Scientist: The target is shikimate kinase from Cytophagia: MQHLRLFLVGLAGSGKSTLGKQLAERLGAPFYDLDSQIENRVGMSIPEYFSQQGQANFRIQESECLNELIATQDSFVLATGGGAPCFHFNMDAMNEHGTTIYLDVNPGDLALRILEDGVENRPLLKSYDQQDLIAEIRAMKEKRQGFYQQAQIKIRDNQITVDMIVSELKSAGKL

The starting nanobody, numbered sequentially along its chain: EVQLVESGGGLVQAGGSLRLSCVASGILYSMDDIAWYRQPPGNERDWVATIDFLFISYADSVKGRFTVSRDNAKNTLYLQMNSLEPEDTATYYCWDELEDIWGQGTLVTVSS

Predicted structure:
């Protein structure tokens, strides 16, 4: 069977990991989480790596890890971190070597998901009410939108499902 | 086009405090994916801190002494520097990673 590389992109809280696992199971493909792959590659957690090496070096590791997966794995569903498409031509690499899927969840629903998931390791969340959080998510989405909109498949819905993703992939001739 | 302008640098005695500002001009961007860097005299730029959405990360050398805060209504990121040491002497820059734009820098000198 042929090469099927699917890349899930979108803001944190958009369901990339959960839907990615379900999609991989539906399609009989391996599931990878890019952040987990980076942690395996560098031998420490991402917060530890940031603390020791900083932001720019993390982005280099992220890009190298992405390209290593592309070079060594023929089929997978990959959940990417929210920033991964935005740096080092990563979105171009993903579009060249597979199919990108933007999970476009509106800021209001993302805010609710973030608040429900709790505030651990999110010190700024303590100072936000819901309206402030929605505004922050909208601003971050606008800043990154030029990259996410380059995805080959774009799914905008309050509750994205694996069936919707499969349907869009079939409609685009990717399945 | 985004421009970043740092301010608040100056001369301070060891043990003292300064607050730096990084103001983004002419934009309606989130002050996210912005980092503070510093360049000690005769050395390369070192990472100090990053704000990524709701998360703040600090270099080990500044943890507990430096604090980042944000006022998005003013497009401003702050670096509160406490318990300053002579080793903190540097030009401090903010960097928007997504736009790959640096500010001009603000000099902090910590005298012993």
């Amino acid at each position: 069977m042929q090469h099927l590389r699917l890349f899930l992109v979108g803001l944190a809280g958009s369901g990339k990991s959960t839907l990615g696992k379900q999609l991989a199971e539906r399609l009989g493909a391996p599931f990878y989480d890019l952040d987990s792959q980076i942690e395996n590659r560098v031998g420490m957690s991402i917060p530890e790596y940031f603390s020791q090496q900083g932001q720019a070096n993390f982005r280099i590791q992220e890009s190298e890890c992405l390209n290593e997966l592309i070079a060594t794995q023929d089929s997978f569903v990959l959940a990417t971190g929210g920033g991964a498409p935005c740096f080092h031509f990563n979105m171009d690499a993903m579009n060249e070597h597979g199919t990108t899927i933007y999970l476009d969840v509106n800021p209001g629903d993302l805010a609710l998901r973030i608040l429900e998931d709790g505030v651990e390791n999110r010190p700024l969340l303590k100072s936000y009410d819901q309206q402030d959080l929605i505004a922050e998510i909208r601003a971050m989405k606008e800043k990154r939108q030029g990259f996410y909109q380059q995805a080959q498949i774009k799914i905008r819905d309050n509750q994205i499902t694996v069936d919707m993703i499969v349907s869009e992939l079939k409609s685009a001739g990717k399945l | 086009e985004v421009q970043l302008v740092e301010s608040g640098g100056g001369l301070v005695q060891a043990g003292g405090s300064l607050r730096l500002s990084c103001v983004a001009s002419g934009i309606l961007y989130s002050m996210d994916d912005i980092a503070w860097y510093r360049q000690p005299p005769g050395n390369e730029r070192d990472w100090v801190a990053t704000i990524d959405f709701l998360f703040i990360s600090y270099a080990d050398s500044v943890k507990g002494r430096f604090t980042v805060s944000r006022d998005n209504a003013k497009n401003t990121l702050y670096l509160q520097m406490n318990s300053l040491e002579p080793e903190d002497t540097a030009t401090y820059y903010c960097w928007d990673e997504l736009e790959d734009i640096w500010g001009q820098g603000t000099l902090v000198t910590v005298s012993s």

Colleague: Every structure and outcome here is a computed prediction, and no affinity is measured.

Scientist: What happens with S57N in the binder's CDR2 and L98K in CDR3?

Colleague: Predicted affinity falls sharply. In the parent, Ser57 rests against target Phe50, and Leu98 nestles among target Cys86, Phe87, Lys143 and Phe147. The mutant has no reliable pose to inspect. A lysine would bring charge into a largely nonpolar patch beside another lysine, but either substitution could be responsible.

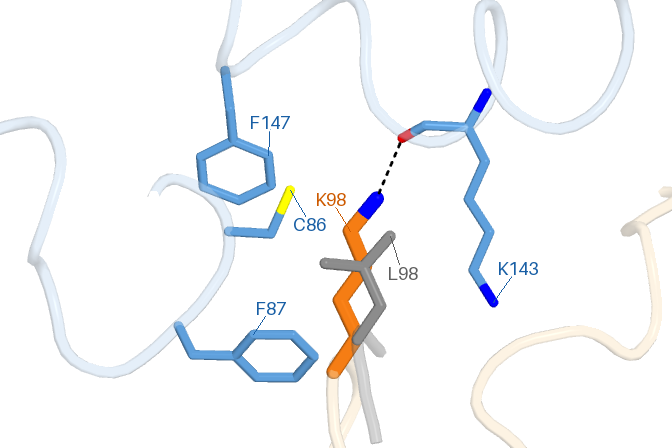
L98K near Cys86, Phe87, Lys143 and Phe147, with the old side chain gray, the new one orange and target residues blue. In every panel, a dashed line is a polar contact in that particular model; some don't hold up in repeat predictions, and the text doesn't count them.

Scientist: What about F55I, in CDR2?

Colleague: Predicted affinity rises, making this mutant the parent. Phe55 lies against Asn121 and Arg122 in a target loop, whereas isoleucine touches only Arg122. Binder Phe53 gains a backbone hydrogen bond to Arg122, and binder Leu54 reaches target Met140, though some other packing is lost. The smaller side chain may let CDR2 settle more comfortably.

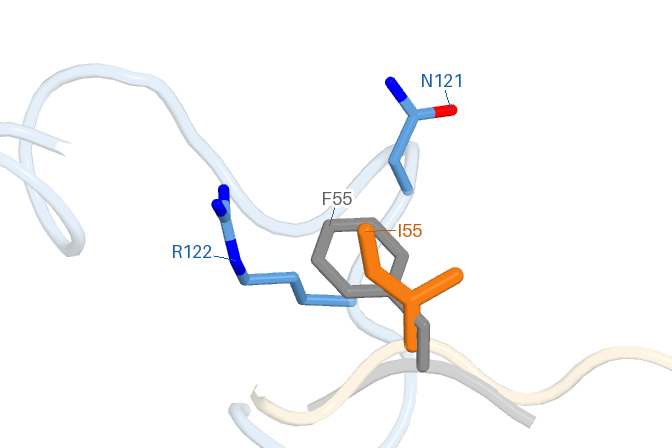
F55I beside target Asn121 and Arg122.

Scientist: And D33E in CDR1 together with L98D?

Colleague: A steep fall in predicted affinity follows, and the complex cannot be modelled with confidence. The parent's Asp33 forms a salt bridge with target Arg144, which the longer glutamate might strain. Aspartate at 98 would replace leucine's nonpolar packing with charge. Both substitution pairs that put a charge there fare badly, though neither isolates it.

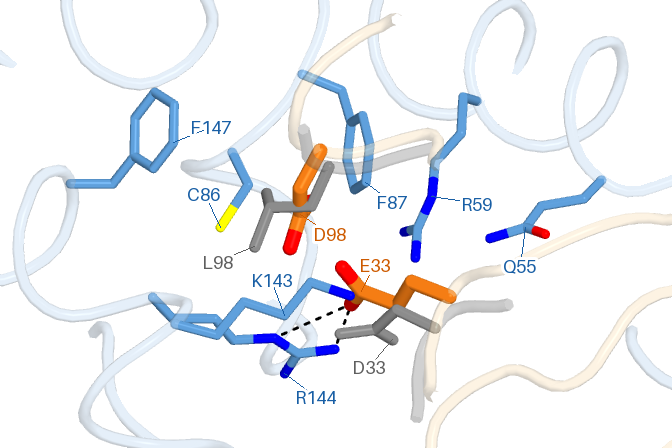
L98D and D33E near target Arg59, Cys86, Phe87, Lys143 and Arg144.

Scientist: What does L98G do alone?

Colleague: Predicted affinity falls a long way. Leucine sits against target Cys86, Phe87 and Lys143, while glycine only grazes Phe87. No charge is introduced, so losing the leucine is costly in itself, probably because the patch is left unfilled and CDR3 becomes more flexible.

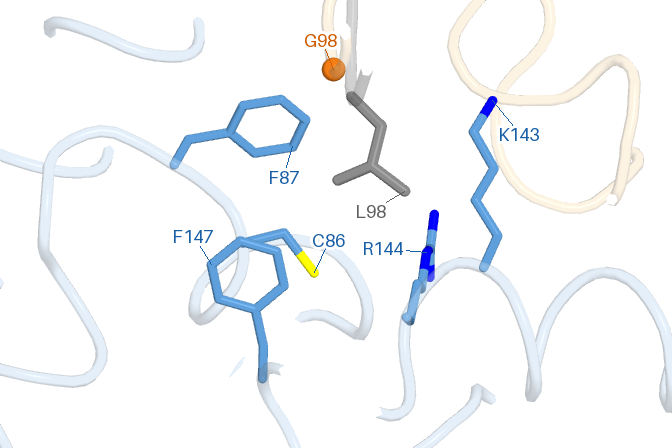
L98G with target Cys86, Phe87, Lys143 and Phe147.

Scientist: How does A59Y, in CDR2, compare?

Colleague: Predicted affinity stays about level, and the parent is kept. Ala59 just brushes target Ser51, while tyrosine extends to Gln52 on the same helix. The position seems to have room for a ring, but lying against a polar side chain apparently adds little.

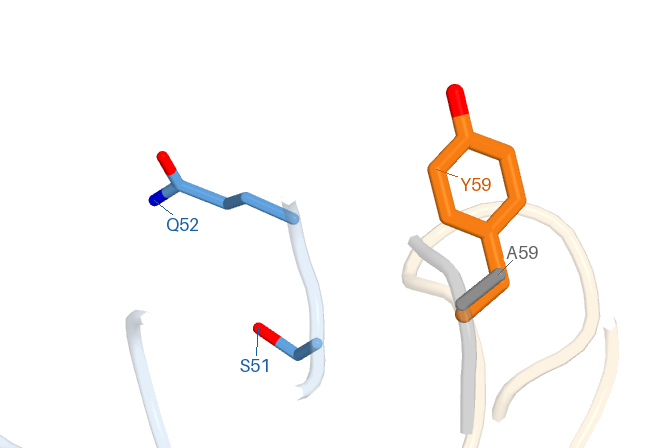
A59Y next to target Ser51 and Gln52.

Scientist: Suppose CDR2 takes both F53K and Y58W.

Colleague: There is a large fall in predicted affinity. Phe53 fits among target Ala12, Ile114, Arg122 and Met140. Lysine retains the backbone hydrogen bond to Arg122 but packs only against Ala12. Binder Tyr58 has scant contact with target Ser51, and tryptophan makes no lasting contact. Trading a well-packed ring for a positive charge near arginine is the likelier cause, although the effects are not separated.

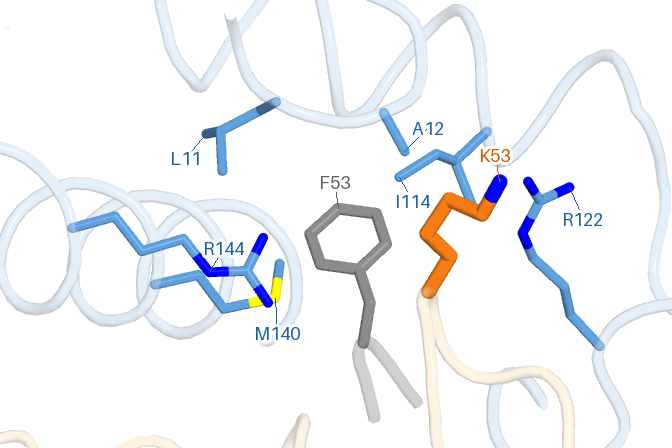
F53K among target Ala12, Ile114, Arg122 and Met140.

Scientist: What comes of A35M in CDR1 with E97P in CDR3?

Colleague: Predicted affinity falls. Proline keeps Glu97's packing against target Phe87, but gives up its salt bridge to Arg59 and its hydrogen bond and packing with Gln55. Methionine presses against that glutamine, which Ala35 hardly reaches, and binder Thr50 loses its own hydrogen bond to it. Either lost polar contacts or crowding could be involved.

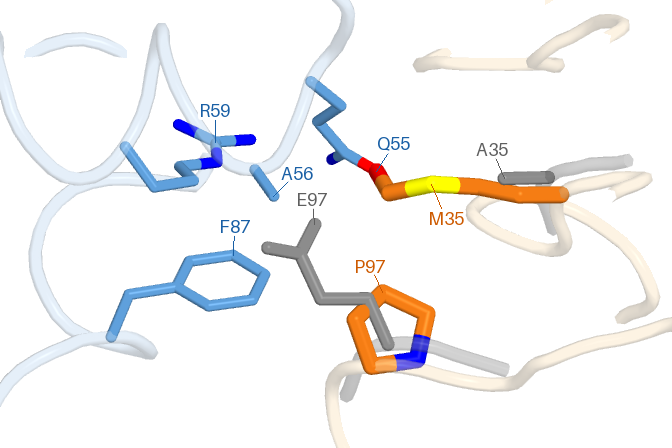
E97P and A35M around target Gln55, Arg59 and Phe87.

Scientist: And E97P by itself?

Colleague: Predicted affinity is essentially unchanged, so the parent stays. Proline again touches only target Phe87, which suggests that glutamate's polar contacts bring little net benefit, perhaps because they barely repay the cost of shedding water. It also implicates A35M in the previous fall, alone or in combination with proline.

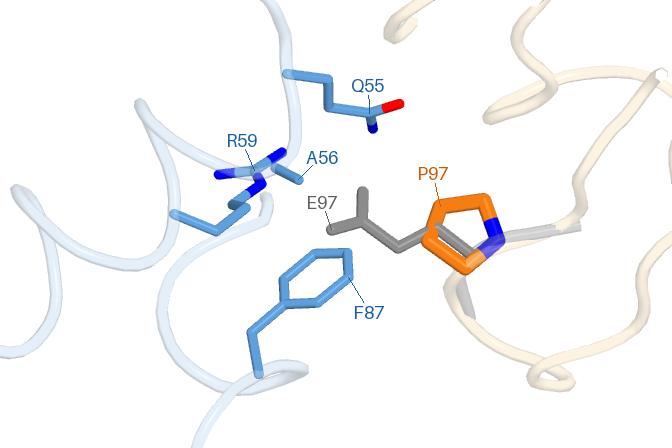
E97P facing target Gln55, Arg59 and Phe87.

Scientist: What is the effect of D33Y with A59R?

Colleague: The pair makes predicted affinity fall. Tyr33 lies against target Gly83, Phe87 and Arg144, with hydrogen bonds to Arg144 and the Gly83 backbone, but Asp33's salt bridge is gone. The arginine at binder position 59 leans on target Ser51. Added contacts may not make up for a lost charge partner to Arg144, though A59R could contribute too.

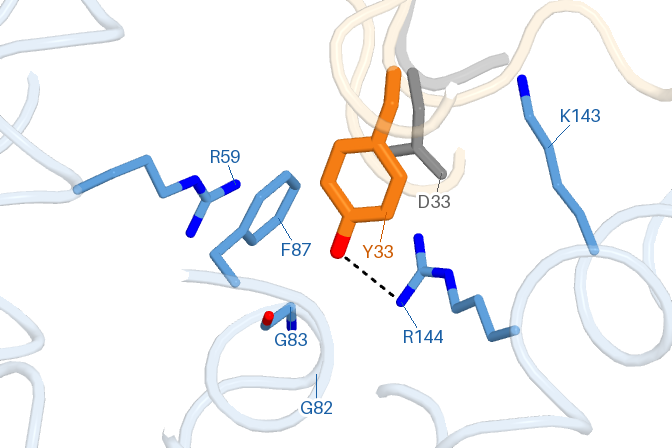
D33Y near target Gly83, Phe87 and Arg144.

Scientist: How about S57Y?

Colleague: With tyrosine, predicted affinity rises, and this mutant becomes the parent. Serine touches only target Phe50, whereas the ring also covers Pro47 on the same helix. Aromatic rings pair well with proline and phenylalanine, so burying more of this nonpolar surface probably explains the gain. It comes despite binder Phe53 losing its backbone hydrogen bond to target Arg122.

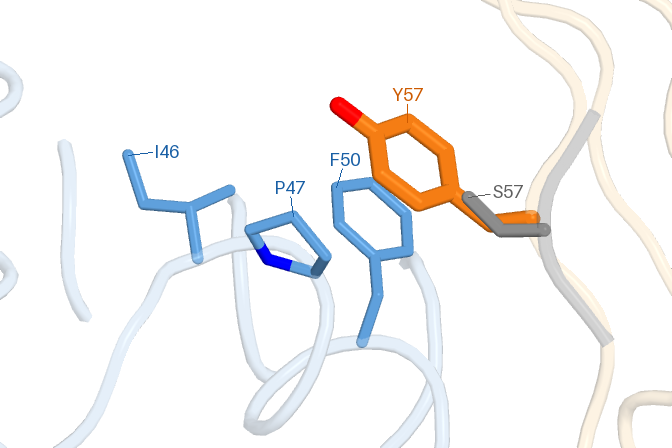
S57Y alongside target Ile46, Pro47 and Phe50.

Scientist: What if L54K, in CDR2, is combined with A59Y?

Colleague: Predicted affinity falls below the parent's. Leu54 is surrounded by target Arg122, Leu124, Leu125, Tyr128 and Met140. Lysine keeps only Arg122, bringing two positive charges together, while Tyr59 skims target Ser51 and Gln52. Since A59Y made little difference in an earlier parent, L54K is the probable culprit.

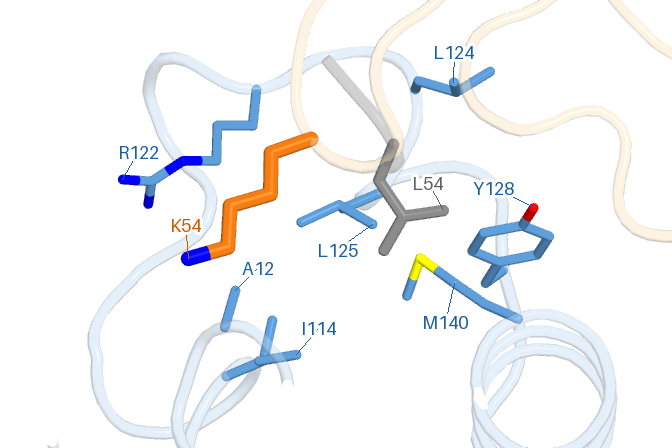
L54K amid target Arg122, Leu124, Leu125, Tyr128 and Met140.

Scientist: How does a mutant with I56T in CDR2 and E97I fare?

Colleague: Its predicted affinity rises, and both substitutions carry forward. Threonine keeps Ile56's contact with target Leu124 but, in this model, not Pro123. Ile97 packs against target Gln55 and Phe87 without glutamate's hydrogen bond, and binder Phe53 regains its backbone bond to target Arg122. A nonpolar neighbor plausibly suits Phe87, and proline already suggested the charge is dispensable, but neither substitution can be credited alone.

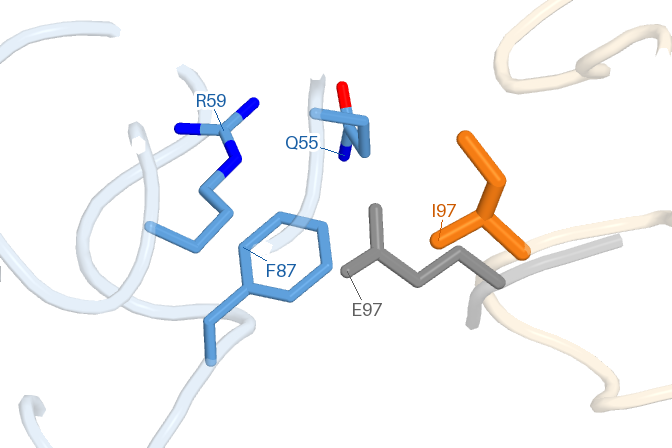
E97I with target Gln55, Arg59 and Phe87.

Scientist: What does Y29H do in CDR1?

Colleague: Here predicted affinity falls. Tyr29 makes only glancing contact with target Lys143, whereas histidine lies against both Glu142 and Lys143. Elsewhere, binder Phe53 loses target Leu11 and binder Leu54 loses target Met140, while other contacts form. These exchanges offer no clear explanation.

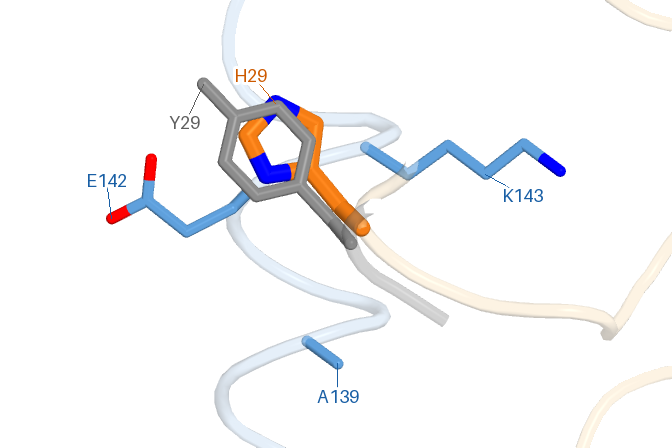
Y29H beside target Ala139, Glu142 and Lys143.

Scientist: And I55F, restoring the starting residue?

Colleague: Predicted affinity falls heavily. Phenylalanine again touches target Asn121 as well as Arg122, but binder Ser30 loses its hydrogen bond to target Glu136 and its packing on Met140, and binder Phe53 leaves target Leu11. Despite some new contacts, the ring may be shifting the nanobody into a poorer fit. Isoleucine is thus favored in two different backgrounds.

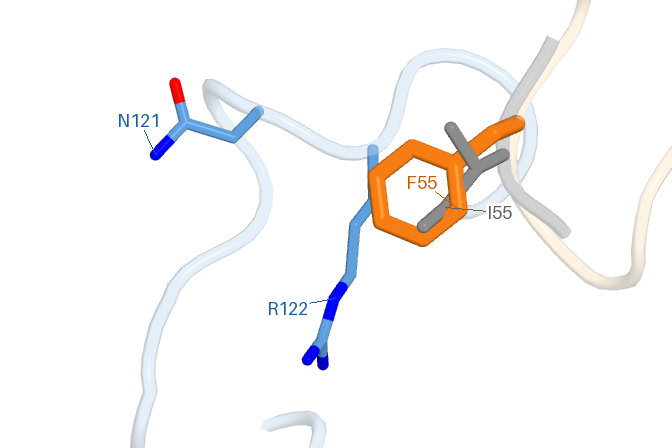
I55F against target Asn121 and Arg122.

Scientist: What about Y29R and I34M, both in CDR1?

Colleague: Together they give a rise in predicted affinity, and the mutant replaces the parent. Arg29 sits near the like charge of target Lys143, and Met34, like isoleucine, scarcely touches that lysine, so the local contacts don't account for it. Farther away, binder Trp47 gains packing and binder Thr50 a hydrogen bond, both with target Gln55. The benefit may be indirect, and either substitution could supply it.

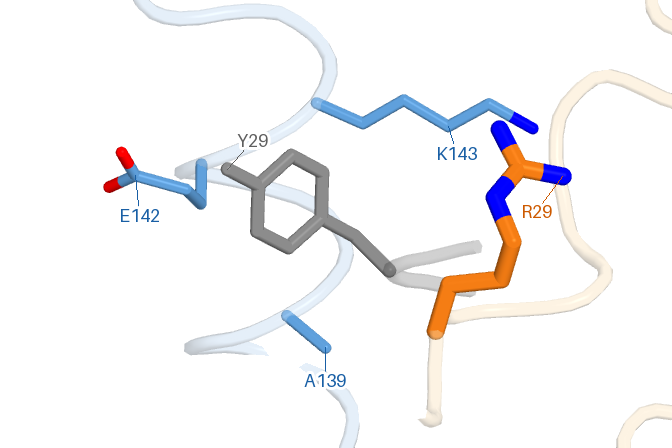
Y29R near target Ala139, Glu142 and Lys143.

Scientist: What happens with D52E and F53M in CDR2?

Colleague: Predicted affinity falls markedly. Glu52 preserves aspartate's salt bridges to target Arg59 and Arg144. Met53 retains contacts with target Leu11, Ala12 and Met140 and adds Arg144, but loses Ile114, while binder Thr50 loses its bond to target Gln55. A flexible methionine may fill the pocket less well than a ring, or the longer acid may displace the loop.

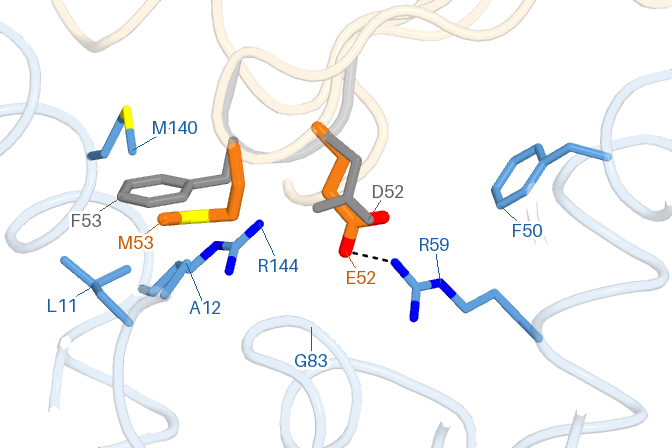
F53M and D52E among target Leu11, Ala12, Arg59, Met140 and Arg144.

Scientist: Which design comes out best overall?

Colleague: The one carrying Y29R, I34M, F55I, I56T, S57Y and E97I. Its predicted affinity is far above the starting nanobody's, and its interface is modelled with confidence.

Its sequence is: EVQLVESGGGLVQAGGSLRLSCVASGILRSMDDMAWYRQPPGNERDWVATIDFLITYYADSVKGRFTVSRDNAKNTLYLQMNSLEPEDTATYYCWDILEDIWGQGTLVTVSS

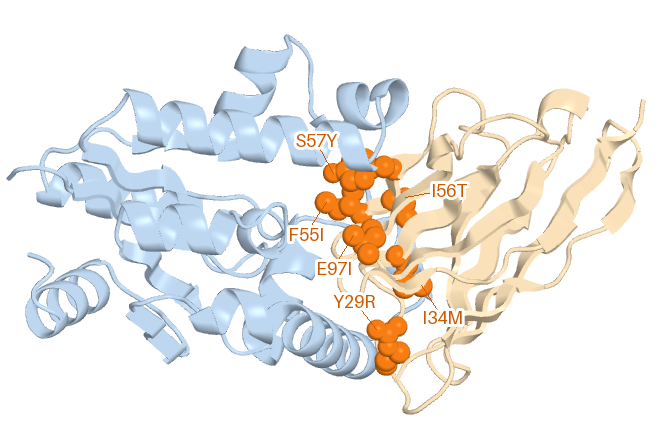
The final complex, with the target pale blue, the binder pale orange and side chains that differ from the start as orange spheres.

Scientist: So what does this target want from a binder?

Colleague: The predictions favor well-fitted nonpolar side chains. The clearest cases are binder Leu98 against target Cys86 and Phe87, Tyr57 over target Pro47 and Phe50, and isoleucine rather than phenylalanine at 55, beside target Arg122. Paired substitutions also support Phe53 near target Ile114 and Met140, and Leu54 near target Leu125 and Met140.

Short acids at binder positions 33 and 52 appear to suit target Arg144 and Arg59, although neither is changed alone. Position 97 needs no charge and accommodates isoleucine against target Phe87. Arg29, Met34 and Thr56 belong to favorable pairs, but their individual value is unknown.

The predictions argue against glycine at 98, histidine at 29 and, less directly, charges at 53, 54 or 98 and methionine at 35. Extra contacts alone are no guide: tyrosine at 59 adds one without raising predicted affinity, and phenylalanine at 55 touches more of the target than isoleucine yet fares worse.